Q: The target is SpoIIAA, an anti-anti-sigma factor from the Chlorobium/Pelodictyon group, and the binder is an antibody Fv.

Target: MEFSVDTSAGVRVGVAILPERIDAASCAELQAAAAGWLKQTANLVFDCSGLDFIDSSGLGVLVSTLRKTIEQDGDLKLACLGMKASMLMELTKAKRLFSIHPDAVSAIAAFHGGVRQ

Starting design: VH: DVQLQESGPSLVKPSQTLSLTCSVTGDSFTSGYRSWIRKFPGNRLEYMGFVVYRERAYYNPSLKSRISITRDTSKNQYYLDLNSVTTEDTATYYCANESLEYWGQGTLVTVSA VL: DIVLTQSPATLSVTPGNSVSLSCRASQSIISELHWYQQKSHESPRLLIKYAFTRDSGIPSRFSGSGSGTDFTLSINSVETEDFGMYFCQQSNGWHITFGGGTKLEIK

How does the antibody sit?

A: The structures and binding outcomes here are all computed predictions, not measurements. HC and LC mark the heavy and light chains, each numbered sequentially; unmarked residues are the target's.

HC Y33 lies against R67, I70 and E71 on a target helix, where LC E32 pairs with K68 and LC W94 covers V63. Nearby, HC R56 forms a salt bridge with D75.

Q: What happens in the first trial, HC G32E/Y53T/R56N with LC W94Y?

A: HC G32 grazes I70, HC Y53 touches R116, HC R56 holds D75, and LC W94 covers L59, G60, V63 and T92. The predicted effect is strongly negative. No reliable pose emerges, so the lost salt bridge is only a possible cause.

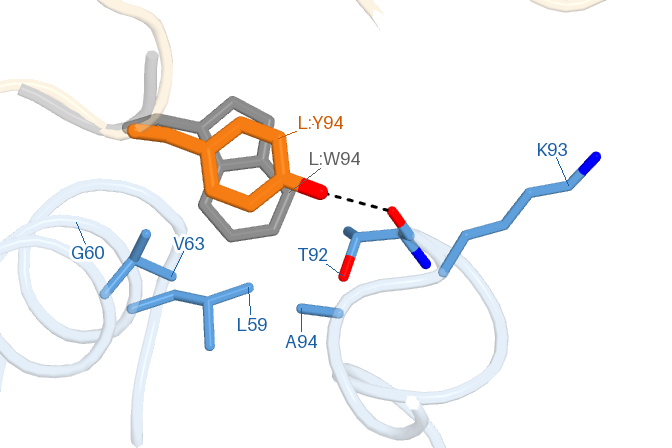
LC W94Y near G60, V63 and T92, with the old side chain gray, the new orange and target residues blue. These views use one predicted model apiece and draw its polar contacts as dashes; only those that persist from model to model count as bonds in the text.

Q: And HC S31K/E98S with LC S31N?

A: HC S31 brushes D73 and R116, HC E98 in CDR-H3 rests against E71, and LC S31 has no stable contact. The predicted effect is positive, and this becomes the baseline. HC S98 still meets E71, HC K31 only skims D73, and LC I96 gains R67. Removing a negative charge beside E71 may relieve repulsion, though that substitution is not isolated.

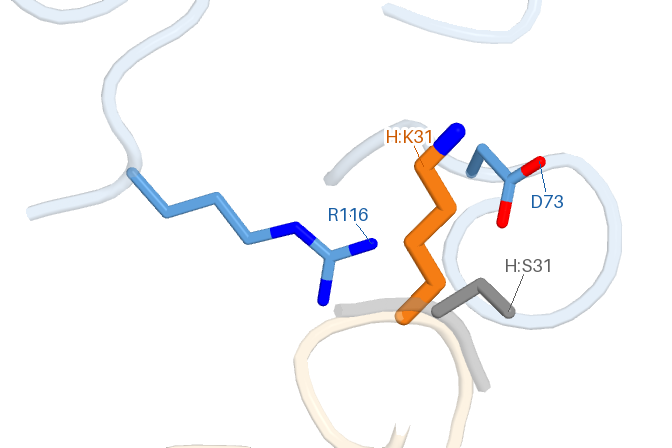
HC S31K beside D73 and R116.

Q: What about HC G32K/Y58R with LC G93K?

A: HC G32 lies near I70 and D73, HC Y58 rests on L97, and the LC G93 backbone hydrogen-bonds to R67. The predicted effect is strongly negative, with no dependable pose. Lysines may be too large where the glycines sit.

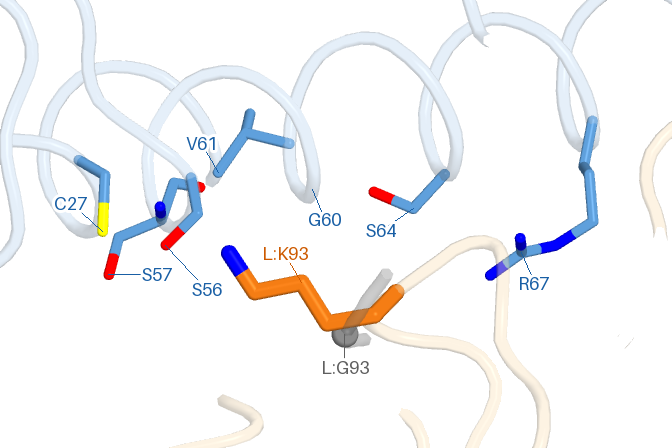
LC G93K, overlaid on the earlier pose, near G60, S64 and R67.

Q: How does HC Y33E/R54G/R56G/Y58F fare?

A: HC Y33 hydrogen-bonds to E71, HC R54 grazes Q117, HC R56 holds D75 and the L97 backbone, and HC Y58 touches L97. A large negative effect is predicted. HC F58 keeps L97, but HC E33 retains only I70, and HC G56 loses both polar links. Those losses, plus an acid facing an acidic patch, probably contribute.

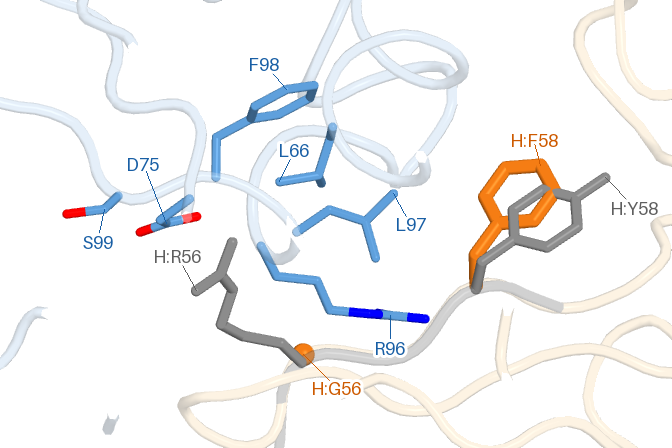
HC R56G/Y58F near D75, R96 and L97.

Q: What of HC G32T/Y33L/Y53W with LC G93K?

A: HC G32 skims I70, HC Y33 spans R67, I70 and E71, HC Y53 meets R116, and LC G93 bonds to R67. The predicted effect is strongly negative. HC W53 gains I70 and D75, but HC L33 loses E71, the antibody shifts, and HC R54 takes over the polar partners of HC R56. The extra packing apparently cannot compensate.

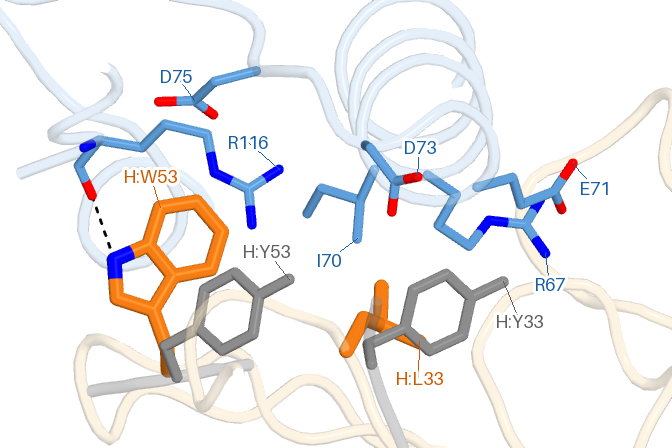
HC Y33L/Y53W among R67, I70, E71, D75 and R116.

Q: And HC K31H/R54L with LC S91E?

A: HC K31 and HC R54 lightly touch D73 and Q117 respectively, while the LC S91 backbone bonds to R67. The predicted effect is neutral, so the baseline stays. HC H31 settles against D73 and R116. LC E91 keeps the backbone bond but puts negative charge near E71, perhaps cancelling a gain.

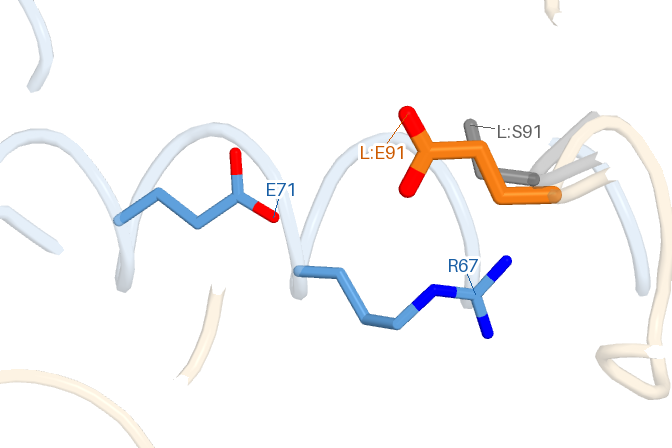
LC S91E beside R67 and E71.

Q: What comes of HC Y53F/A57L/S99R with LC S91F?

A: HC Y53 leans on R116, HC A57 brushes R96, HC S99 brushes E71, and LC S91 bonds to R67. Essentially no effect is predicted, and nothing carries forward. HC L57 and HC R99 bond to the R96 and E71 backbones respectively, and LC F91 reaches K68, while HC F53 loses R116. Added contacts need not improve a design.

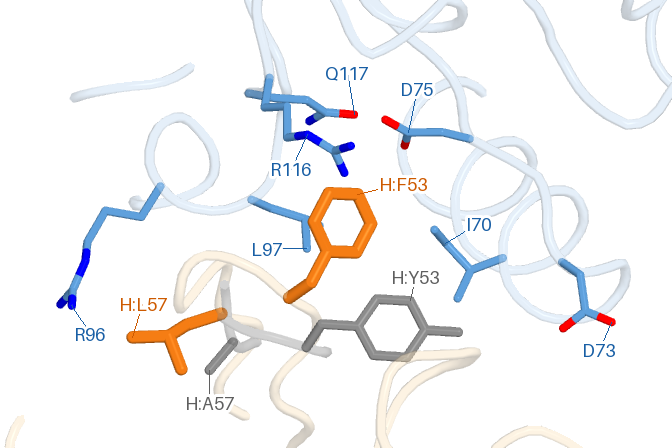
HC Y53F/A57L near I70, D75, R96 and R116.

Q: How about HC Y33P/F50L with LC G93L/W94R?

A: HC Y33, HC F50 and LC G93 all engage R67, and LC W94 covers the V63 patch. The predicted effect is strongly negative. In a shifted pose, HC P33 keeps only I70, HC L50 disengages, and both new LC residues make only glancing contact. Removing three aromatics likely strips away too much packing.

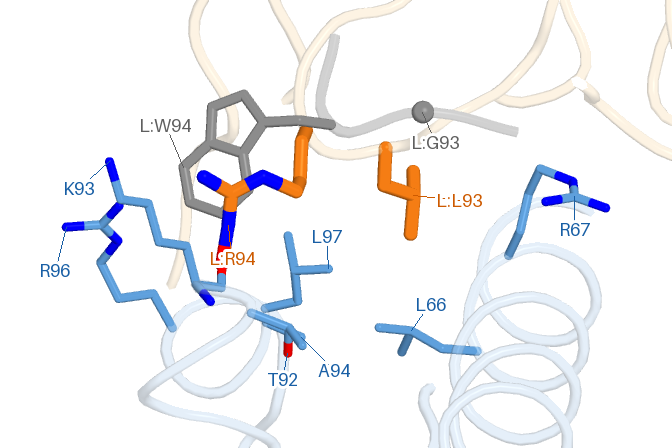
LC G93L/W94R near R67, T92 and A94, with the old binder overlaid on the new pose.

Q: And HC R54Q/R56Q with LC N92H?

A: HC R54 grazes Q117, HC R56 pairs with D75, and LC N92 bonds to Q31 and S64. Here the predicted effect is negative. LC H92 keeps only Q31, and HC Q56 rests on R96. Neutral glutamine cannot form the salt bridge, a plausible cost.

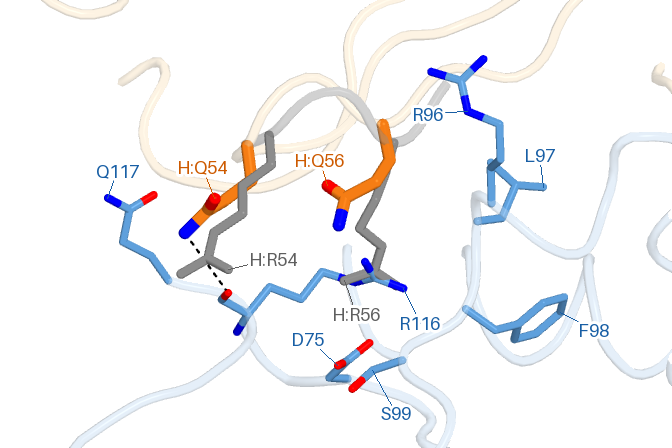
HC R54Q/R56Q near D75, R96 and Q117.

Q: What does HC R54L/R56L with LC I30V/Y50L do?

A: The HC arginines contact Q117 and D75 as before, LC I30 lies against Q31, and LC Y50 skims K68 and E71. The predicted effect is strongly negative, without a trustworthy pose. HC R54L also appears in a neutral trial, so HC R56L is the likelier suspect, though the LC substitutions may contribute.

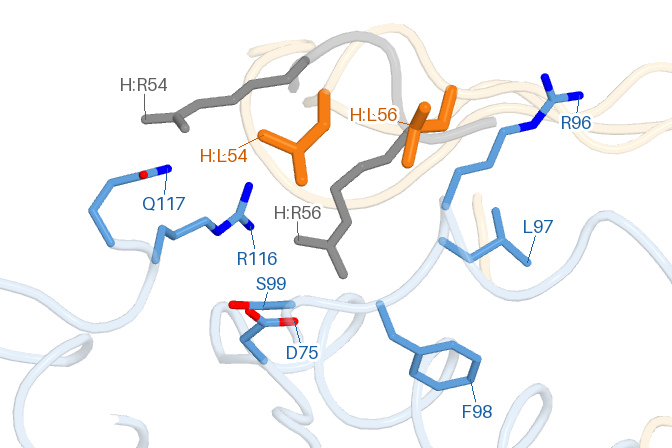
HC R54L/R56L near D75, L97 and Q117.

Q: What about HC G32S/R56Q with LC G93A/I96V?

A: HC G32 brushes I70, HC R56 holds D75, and LC G93 and LC I96 both engage R67. A strongly negative effect is predicted. The pose moves, HC R54 takes D75, HC Y33 loses E71, and LC V96 scarcely reaches R67. This fares worse than the earlier HC R56Q trial, suggesting the accompanying substitutions matter.

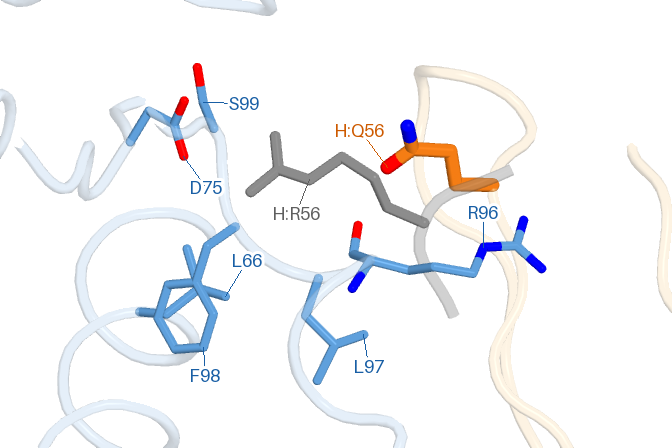
HC R56Q near D75, R96 and L97.

Q: And HC Y33F with LC E32K/Y50E?

A: HC Y33 bonds to E71, while LC E32 pairs with K68, which LC Y50 grazes. The predicted effect is strongly negative. The hydrogen bond and salt bridge disappear and the antibody shifts. Phenylalanine lacks tyrosine's hydroxyl, and LC K32 probably repels K68.

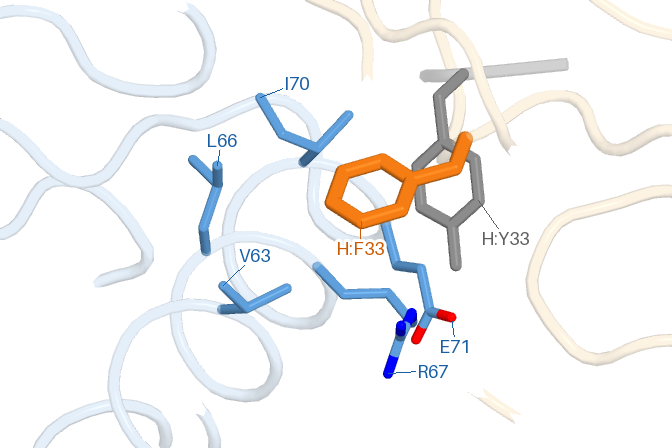
HC Y33F beside L66, R67, I70 and E71.

Q: How does HC V52H/R54K with LC N92F/W94L fare?

A: HC V52 touches I70 and HC R54 skims Q117. In CDR-L3, LC N92 bonds to Q31 and S64, and LC W94 covers V63. The predicted effect is positive, giving a new baseline. LC F92 lies across S57, G60 and V61, LC L94 keeps V63 and adds a backbone bond to R67, and HC H52 keeps I70. Nonpolar packing on the helix may outweigh losses such as the HC Y33 bond to E71.

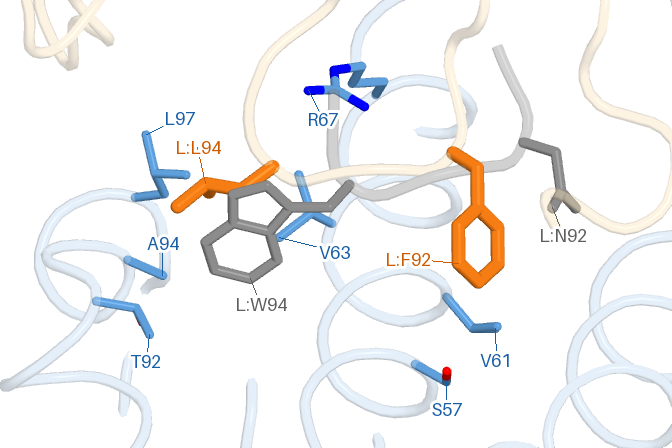
LC N92F/W94L near S57, V61, V63 and R67.

Q: What of HC A57G/Y58D/S98W with LC F92V?

A: HC A57 and HC Y58 sit by L97, HC S98 now bonds to E71, and LC F92 covers S57, G60 and V61. The predicted effect is negative. HC D58 gains a salt bridge with R96, but HC W98 trades E71 for L66 and R67, and LC V92 reaches only V61. Lost packing and the lost E71 bond are likely costs.

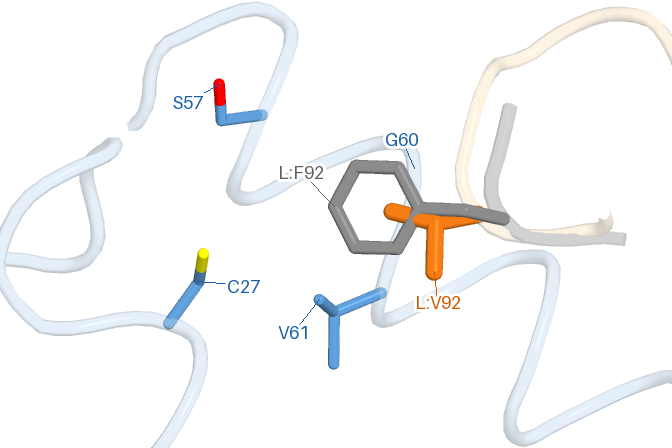
LC F92V near S57, G60 and V61.

Q: And HC F29K/Y53N with LC F52S?

A: None of these residues has a lasting target contact in the baseline. The predicted effect is positive, so all three substitutions carry forward. The replacements also stay clear of the target, while HC R56 gains packing against L97 and HC K31 loses it against D73. The contacts do not explain the improvement.

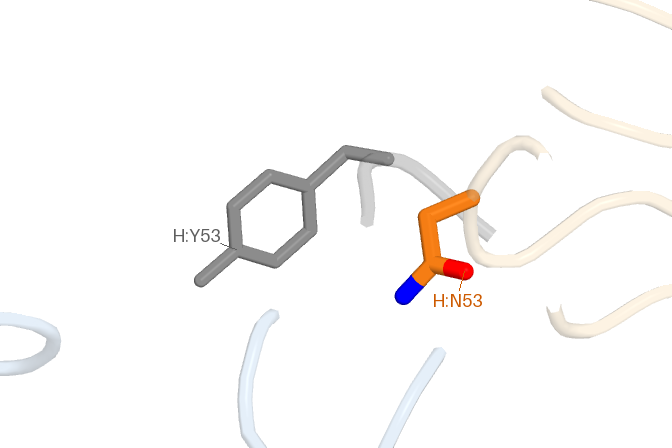
HC Y53N, with the old binder overlaid on the new pose and no target residue close enough to draw.

Q: What about HC N97K with LC E32Y/F92L?

A: HC N97 bonds to E71, LC E32 engages Q31, S64 and K68, and LC F92 covers S57 and V61. The predicted effect is neutral, and the baseline stands. HC K97 disengages, LC Y32 lies against Q31 and S64, and LC L92 covers G60 and V61. New packing may offset the lost polar links.

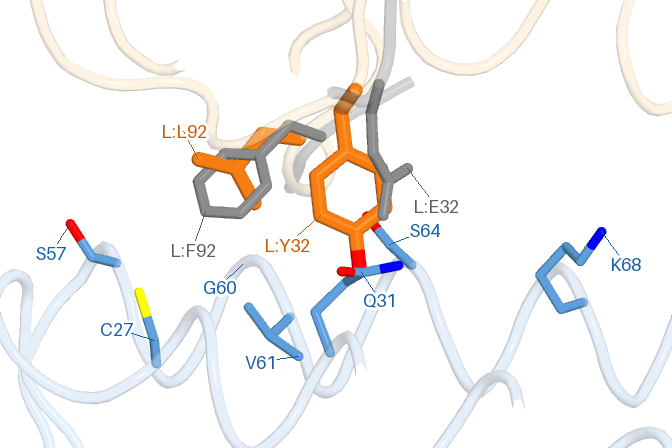
LC E32Y/F92L near Q31, V61, S64 and K68.

Q: Which design is best overall?

A: The one carrying HC F29K/S31K/V52H/Y53N/R54K/E98S and LC S31N/F52S/N92F/W94L. Against the start, the predicted effect is strongly positive, and the interface is confidently modelled.

Its sequence: VH: DVQLQESGPSLVKPSQTLSLTCSVTGDSKTKGYRSWIRKFPGNRLEYMGFVHNKERAYYNPSLKSRISITRDTSKNQYYLDLNSVTTEDTATYYCANSSLEYWGQGTLVTVSA VL: DIVLTQSPATLSVTPGNSVSLSCRASQSIINELHWYQQKSHESPRLLIKYASTRDSGIPSRFSGSGSGTDFTLSINSVETEDFGMYFCQQSFGLHITFGGGTKLEIK

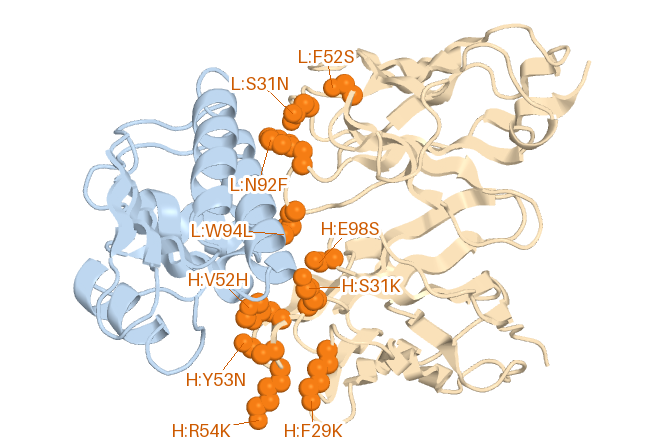
The final complex, with the target pale blue, the binder pale orange and substituted side chains as orange spheres.

Q: What does this target want from a binder?

A: Substitutions come in groups, so individual roles are inferred. The predictions favor positive charges and hydrogen-bond donors facing the acidic patch: HC R56 at D75, HC R34 at D73, and small polar residues at HC 97 to 99 around E71.

They also favor rings at HC 50 and 52 against I70, an aromatic at HC 58 on L97, and sizeable nonpolar side chains at LC 92 and 94 over V61 and V63. R67 is held by LC I96 and the backbones of LC S91 and LC G93. LC E32 suits K68, although tyrosine is tolerated there in one combination.

They disfavor replacing HC R56, enlarging HC G32 or LC G93, and probably putting lysine at LC 32. Every trial replacing HC Y33 is also strongly negative, although it is not among the final design's main contacts.